Tuning a minibinder against a bacterial HIT family protein

An arginine sat just one residue from the end of the target chain, offering a long, positively charged side chain that could both donate hydrogen bonds and pack against a neighbour. It belonged to a bacterial HIT family protein, and it formed part of a site assembled from helices, strands and loops.

The target sequence was: MNTTMKKFGYPETLIKDYHHWVVLLRPQQATLGALVLVCKEDVEAFSEVTSEAFFELKEITTAIETHLKGCFTYDKINYLMLMMVDRDVHFHVLPRYSQPQLFSDHEFNDPGWPGPLTLTQYNETGEEIIKELLQTLRETFSRG

The 63-residue minibinder started as: MTVEEYAAMTDRELYDALQAAIDSGKLSKAMRKHIRQIMRGLKKGDKRAHKNAANRLPIVMAN

Structure prediction before any mutation:
């Protein structure tokens, strides 16, 4: 477990554990269903991950896109790789929405649509909504 | 059944399929809550609810 995984709430936020990566629910929901995809390897540049980790990304991105579409029906999906403060190789995975979304009777917005999103802008949620998101996504990833 | 096959269904047919998934007893409380929200949208003729249902059904009908 690296410091980026801890930063994003591992293991409590864990949706799916892969060989070389973990898929975490992003604690701050920049958009509905926002995830963090963290490489387990002790490297700080994308080109330094092993070939095996690269190959696994095909499976993982396919699963992410299938499952997020099944849960939330996003309009576009963004993968944002920024290793600045959090130095381990990781992506913010950001479903994007042209209209407000409803989950558990709570409205989620994508205020940057159709432009770029900032990671410091997020939908404020209660602990119960985060638990429901986590359970829904864990169940979805386990079925597919 | 594929997303495309579900997408060709009526709102009523999607509603009934989602109800059957709930009635299977195999889904968590959180999943059932989300599905019931989609079903409410179908009752209102919400086109986004139709798309949500079609995308969700292959997953929740899987073993």
């Amino acid at each position: 477990m690296n410091t980026t995984m801890k930063k994003f709430g591992y293991p409590e936020t864990l949706i799916k554990d892969y060989h070389h990566w973990v898929v975490l629910l992003r604690p701050q929901q920049a958009t509905l269903g926002a995830l963090v995809l963290v490489c387990k390897e002790d490297v700080e540049a994308f080109s330094e991950v092993t070939s095996e980790a690269f190959f696994e990304l095909k499976e993982i991105t396919t699963a992410i896109e299938t499952h997020l579409k099944g849960c939330f029906t996003y309009d576009k999906i963004n993968y944002l790789m920024l290793m600045m403060v959090d130095r381990d190789v990781h992506f913010h995975v950001l479903p994007r929405y042209s209209q407000p979304q409803l989950f558990s009777d709570h409205e989620f917005n994508d205020p940057g649509w159709p432009g770029p999103l900032t990671l410091t802008q997020y939908n404020e949620t209660g602990e119960e909504i985060i638990k429901e998101l986590l359970q829904t996504l864990r169940e979805t990833f386990s079925r597919g | 059944m594929t997303v495309e096959e579900y997408a060709a269904m009526t709102d009523r047919e999607l509603y009934d399929a989602l109800q059957a998934a709930i009635d299977s007893g195999k889904l968590s409380k959180a999943m059932r809550k989300h599905i019931r929200q989609i079903m409410r949208g179908l009752k209102k003729g919400d086109k986004r609810a139709h798309k949500n249902a079609a995308n969700r059904l292959p997953i929740v009908m899987a073993n």

In the starting model, that arginine, target Arg143, hydrogen bonded to the binder's backbone at Lys26 and Ala62. The binder's third helix and the loop before it lay against the target's C-terminal helix and the stretch from Leu102 to Asp105. Its fourth helix ran along target residues Lys69 to Thr73.

A script chose the mutations, and each variant was built on and compared with the best design so far, called the incumbent. Every structure described here, and every gain, loss or lack of change, was computed rather than measured.

1. Asn55Arg was predicted to impair binding relative to the starting design. In the binder's fourth helix, Asn55 had packed against target Lys69 and hydrogen bonded to target Thr73. The variant could not be placed reliably on the target, perhaps because a long, positive side chain was a poor neighbour for a lysine.

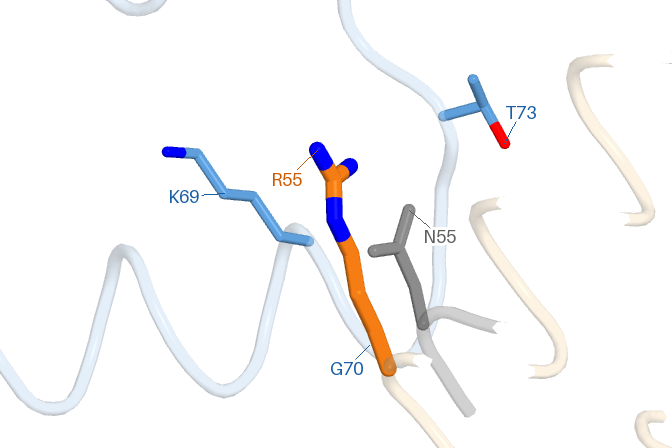
Asn55Arg, with the old side chain in gray, the new one in orange, and target Lys69, Gly70 and Thr73 in blue. Only one of the repeated predictions is pictured each time, with dashes for its possible hydrogen bonds; the text follows the consensus of the predictions, so the two can differ.

2. Asn52Gln scored about level with the starting design, which remained the incumbent. The longer amide gave up this fourth-helix position's hydrogen bond to target Thr73 and only grazed Gly70 and Thr73. Meanwhile, binder Arg56 exchanged a hydrogen bond to the target's Cys71 backbone for one to Thr140, so the contacts shifted without a clear net effect.

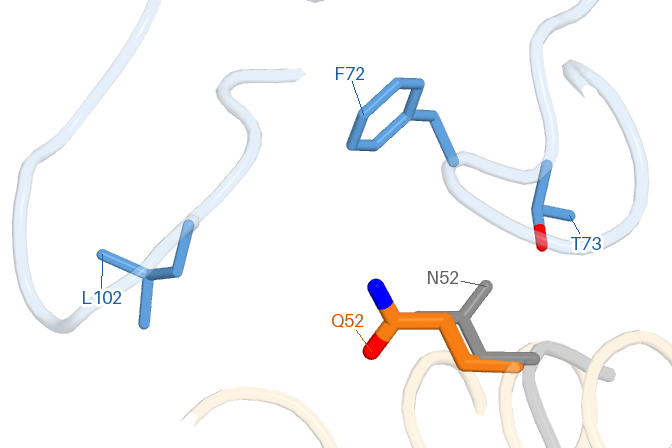
Asn52Gln beside target Phe72, Thr73 and Leu102.

3. Ala62Gln was predicted to be tolerated, with no gain to carry forward. In the binder's tail, the backbone of Ala62 had hydrogen bonded to target Arg143, whereas glutamine merely brushed Arg143 and Gly144. A bond so near a chain end may have been worth little.

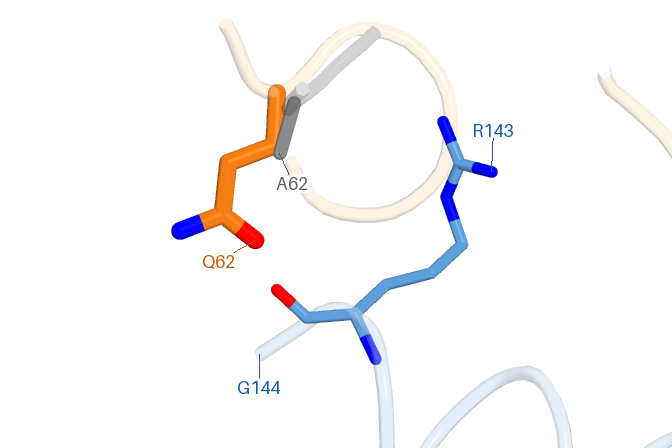
Ala62Gln near target Arg143 and Gly144.

4. Val60Met was expected to enhance affinity, and the variant became the incumbent. Near the end of the fourth helix, valine had scarcely reached target Arg143, but the methionine's backbone hydrogen bonded to it. Binder Asn52 gained a hydrogen bond to the target's Cys71 backbone, binder Arg56 left Cys71 to bond with Thr140, and binder Ile59 moved its packing from target Thr140 to Thr66. The benefit may therefore have come from a resettling of the helix.

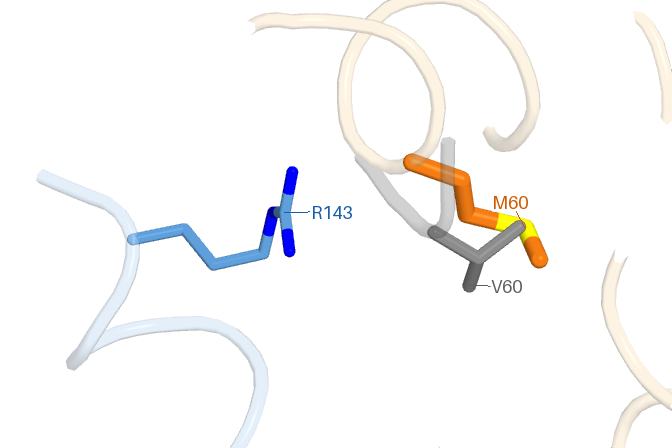
Val60Met alongside target Arg143.

5. Asn52Gln, now in the Met60 background, scored below the incumbent. Asparagine had packed against target Thr73 and hydrogen bonded to it and to the Cys71 backbone, while glutamine made only glancing contacts. Hydrogen bonds from binder Lys33 to target Ser104 and from the binder's Ile59 backbone to target Arg143 also disappeared, although binder Gln37 gained one to the target's Asp105 backbone. A mutation that had been neutral probably became costly because the short amide now had more to lose.

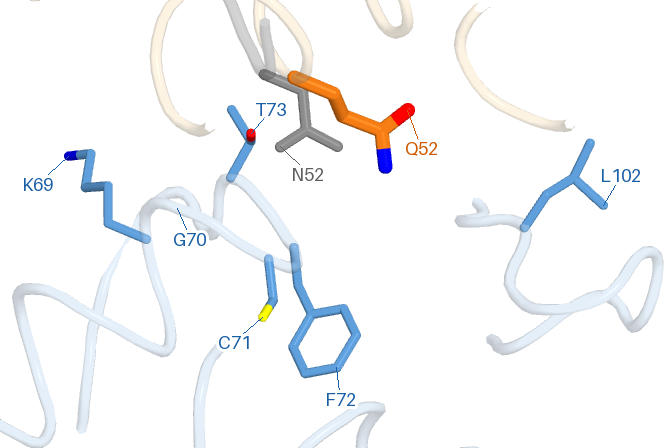
Asn52Gln with target Lys69 through Thr73 and Leu102.

6. Arg48Glu was predicted to be severely damaging. From the fourth helix, Arg48 had formed a salt bridge with target Asp75, hydrogen bonded to the Thr73 backbone, and both bonded to and packed against Gln99. No dependable complex emerged with glutamate. Reversing the charge plausibly turned attraction to the aspartate into repulsion, while also removing the arginine's hydrogen bond donors.

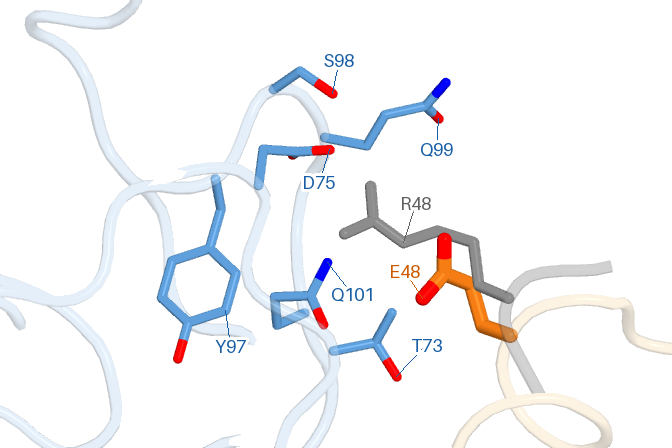
Arg48Glu among target residues including Thr73, Asp75 and Gln99.

7. With Gln37Leu/Lys51Glu, the modelled interface deteriorated sharply, and the binder's placement became uncertain. Gln37, in the third helix, had packed against target Leu102 and hydrogen bonded to the backbone of Leu102 and Ser104. Lys51, in the fourth, had rested on target Thr73. A leucine side chain cannot make those hydrogen bonds, and glutamate reversed a charge, but the paired mutations left the blame unassigned.

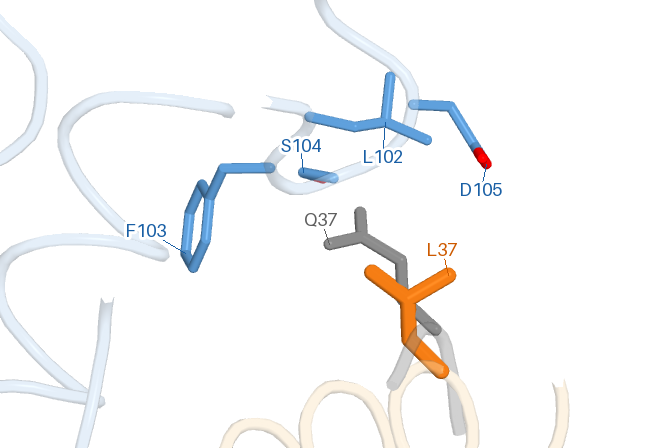
Gln37Leu facing target Leu102, Phe103, Ser104 and Asp105.

8. Met31Leu scored far below the incumbent. Met31, in the binder's third helix, had lain against Thr136 and Glu139 of the target's C-terminal helix, and the leucine variant gave no trustworthy binding arrangement. Both side chains are hydrophobic and similar in size, so shape was the likelier problem. Methionine is slender and flexible, while leucine is branched and has less reach.

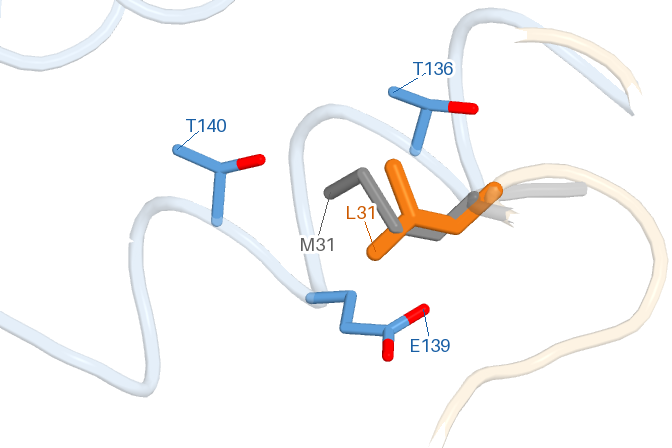
Met31Leu next to target Thr136, Glu139 and Thr140.

9. Ala30Glu was expected to reduce affinity greatly. The small third-helix alanine had fitted against target Glu132 and Gln135. The variant's position on the target was unresolved, but a bulkier, negative side chain would be likely to crowd this spot and repel the target's glutamate.

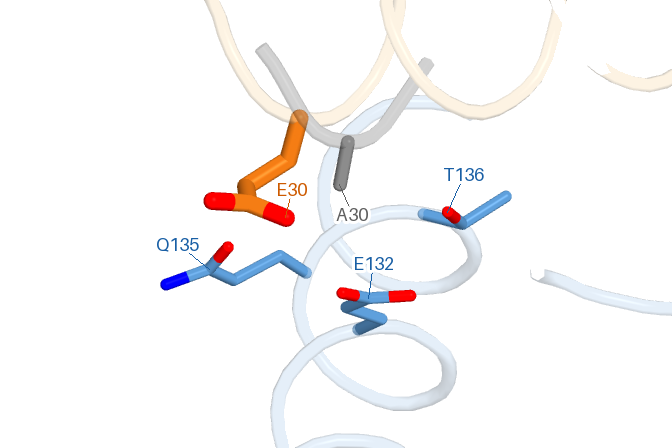
Ala30Glu opposite target Glu132, Gln135 and Thr136.

10. Met31Gly was predicted to impair binding heavily, with no convincing bound structure. Glycine removed the side chain that had packed against target Thr136 and Glu139, and it also tends to destabilize helices. Together with the leucine result, this suggested that the position needed a side chain with something like methionine's length and flexibility.

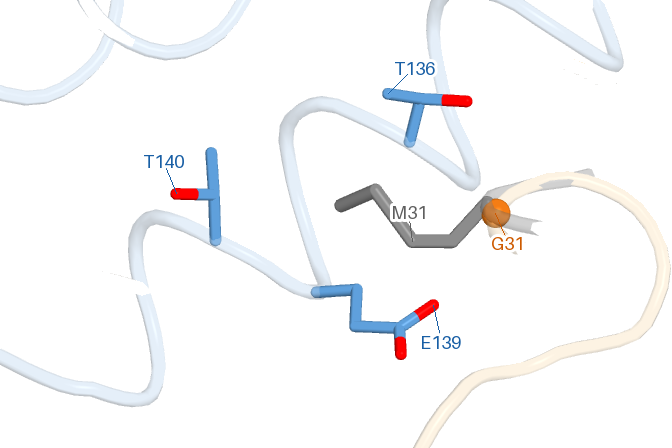
Met31Gly laid onto the earlier design's pose, with target Thr136, Glu139 and Thr140.

11. Ser28Tyr made the modelled interface deteriorate drastically. In the loop leading into the third helix, Ser28 had packed against target Gln135 and hydrogen bonded to Glu139 through both its backbone and its side chain. The variant could not be positioned with confidence. Tyrosine also carries a hydroxyl, but at the far end of a large ring, probably too distant to reproduce that compact arrangement.

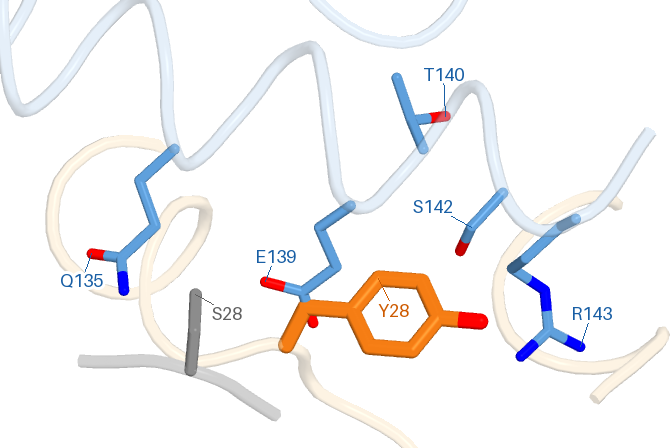
Ser28Tyr superimposed on the earlier design's pose, near target residues including Gln135, Glu139 and Arg143.

12. Met60Arg was predicted to be highly damaging, and it left the binding mode undefined. Met60 had bonded to target Arg143 through its backbone, which an arginine could in principle also do. Since uncharged valine and methionine had both been accommodated, placing a positive charge near Arg143 was a plausible cause.

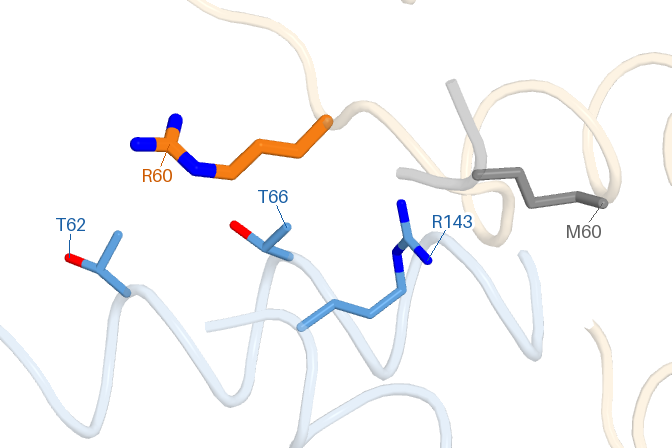
Met60Arg overlaid on the earlier design's pose, with target Thr62, Thr66 and Arg143.

13. Leu27Tyr was expected to reduce affinity. This loop leucine had hardly touched target Glu139, whereas tyrosine packed against Arg143, and binder Gln37 gained a hydrogen bond to the target's Asp105 backbone. However, binder Lys33, Asn52 and Ile59 lost their hydrogen bonds to target Ser104, Cys71 and Arg143, respectively. The new aromatic contact apparently failed to repay the disturbance elsewhere.

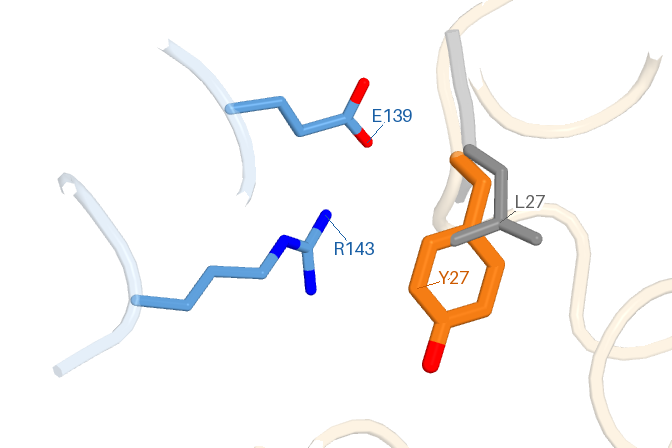
Leu27Tyr beside target Glu139 and Arg143.

14. Lys33Asn/Asn55Tyr scored far below the incumbent and produced no credible complex. Lys33, in the third helix, had made a salt bridge with target Glu132 while packing against and hydrogen bonding to Ser104. Binder Asn55 had leaned on target Lys69. Asparagine lacks lysine's charge and reach, and tyrosine added considerable bulk at position 55, so either mutation or both could have been responsible.

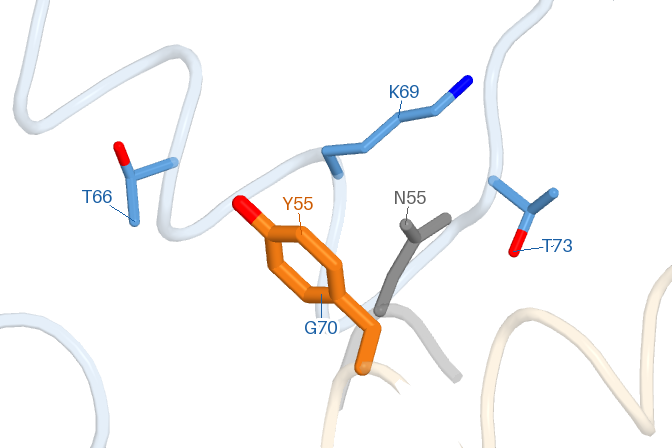
Asn55Tyr with target Thr66, Lys69, Gly70 and Thr73.

15. His34Leu was predicted to improve binding, and it joined Met60 in a new incumbent. The third-helix histidine had hydrogen bonded to the target's Cys71 backbone and packed against Phe72 and Phe103. Leucine packed against Cys71 and Phe103. The gain came even though binder Gln37 lost its bond to the target's Ser104 backbone and binder Arg40 lost its salt bridge with target Asp105. This patch of cysteine and phenylalanines seemed better matched by a fully nonpolar side chain.

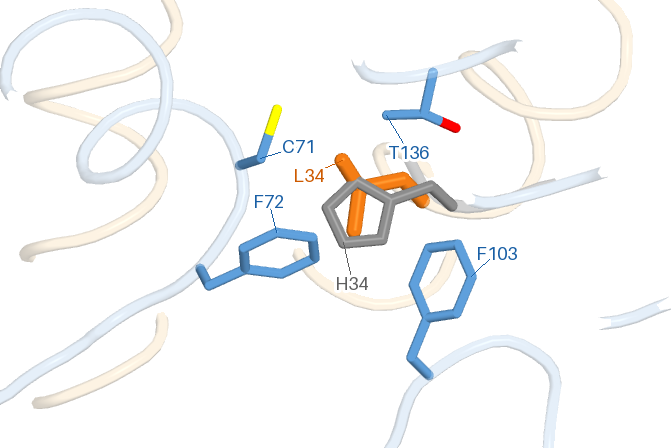
His34Leu among target Cys71, Phe72, Phe103 and Thr136.

16. Met1His/Arg56Leu was predicted to be advantageous, and both mutations were carried forward. Binder position 1 made no lasting target contact before or after. In the fourth helix, Leu56 kept the arginine's packing against target Gly70 but gave up its hydrogen bonds to the Gly70 backbone and Thr140. Binder Met60 gained packing against target Arg143, while binder Met31 lost its packing on Thr136 and binder Ile59 lost its backbone bond to Arg143. Leucine may have suited the flat surface that a glycine leaves on a helix, although neither mutation was tested alone.

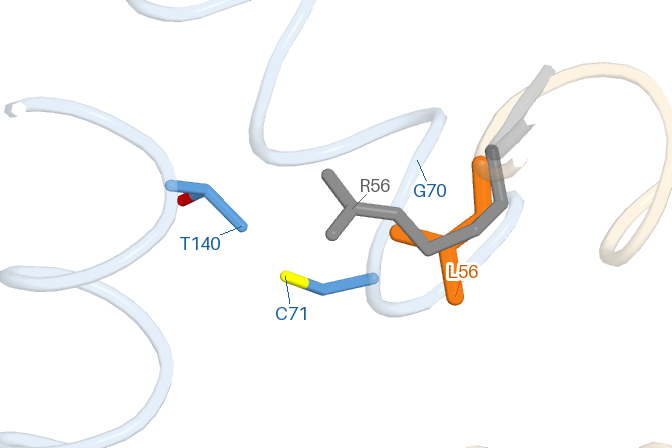
Arg56Leu facing target Gly70, Cys71 and Thr140.

17. Met60Val/Ala62Ser left predicted binding essentially unchanged, so the incumbent stayed. Val60 retained the backbone hydrogen bond to target Arg143, but both it and binder Ile59 stopped packing against that residue. In the tail, where Ala62 no longer had a persistent contact, Ser62 added a backbone bond to Arg143. The changes may have offset one another, or methionine may have mattered less in this background.

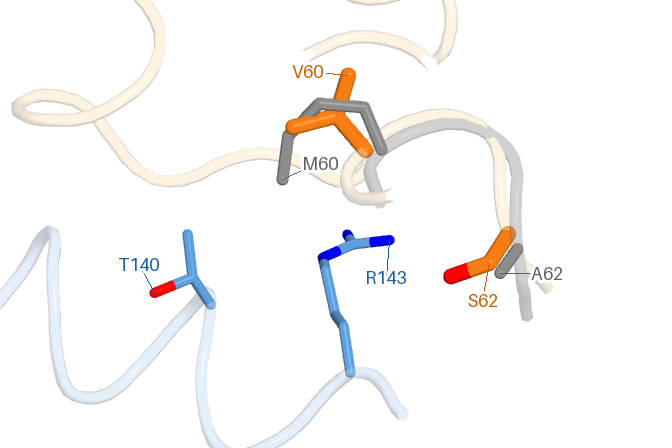
Met60Val/Ala62Ser near target Thr140 and Arg143.

18. Asn55Arg, tried on the current incumbent, was expected to reduce affinity steeply. Asn55 had still been packing against target Lys69, and once more the arginine variant had no reliable placement. The intervening mutations had not made it acceptable, consistent with a local problem of size or charge beside the lysine.

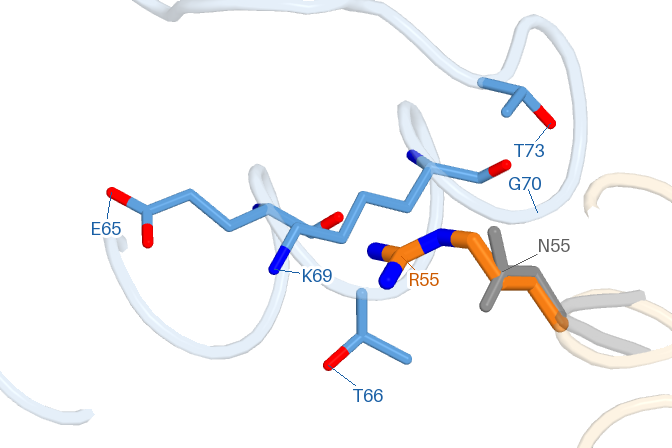
Asn55Arg laid onto the earlier design's pose, with target residues including Lys69, Gly70 and Thr73.

19. Ala62Ser on its own was predicted to be neutral and was not kept. Alanine had made no stable target contact, and serine only skimmed target Arg143, without the backbone bond seen alongside Val60. As with glutamine earlier, the side chain at this tail position appeared to matter little.

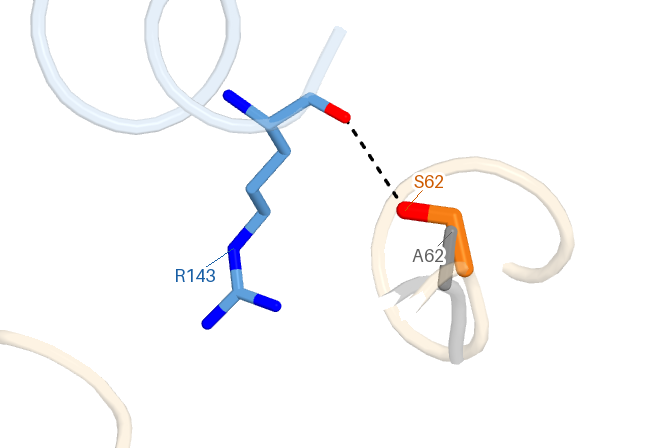
Ala62Ser alongside target Arg143.

The best design overall was variant 16, which carried Met1His/His34Leu/Arg56Leu/Val60Met. It scored far above the starting design, and its interface was predicted with confidence.

Its sequence was: HTVEEYAAMTDRELYDALQAAIDSGKLSKAMRKLIRQIMRGLKKGDKRAHKNAANLLPIMMAN

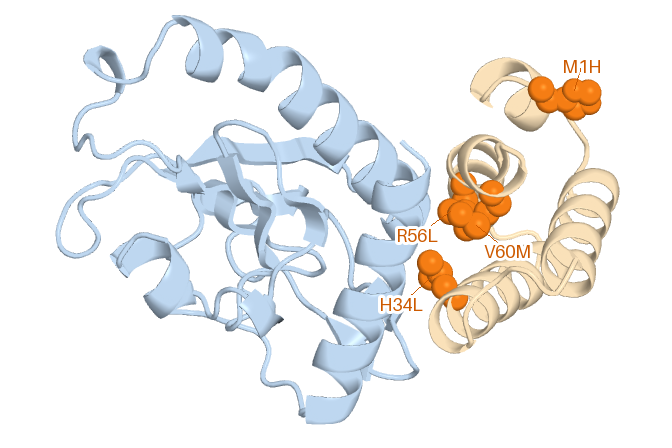
The whole final complex, with the target in pale blue, the binder in pale orange and the side chains that differ from the start as orange spheres.

Along the target's C-terminal helix, the predictions favored a close fit: a small hydrogen-bonding residue at binder position 28 for target Glu139, a small uncharged one at 30 against Glu132 and Gln135, and a flexible methionine at 31. They favored a nonpolar leucine at binder position 34, against target Cys71 and Phe103. Leucine at 56, over target Gly70, also featured in the best design, though its contribution was never isolated. Around target Arg143, the preferred arrangement combined packing by binder Ile59 with an uncharged, hydrophobic residue at 60 whose backbone could accept a hydrogen bond.

Among polar contacts, the predictions favored a positive binder Arg48 for target Asp75 and a short amide at 52 for target Thr73. Binder Lys33, paired with target Glu132, and binder Gln37, bonded to the target's Leu102 backbone, also looked worth keeping, although they were changed only in double mutants. Position 62 was permissive. The computed results argued against negative charge at binder positions 30 and 48, arginine at 55 and 60, tyrosine at 27 and 28, and leucine or glycine in place of Met31.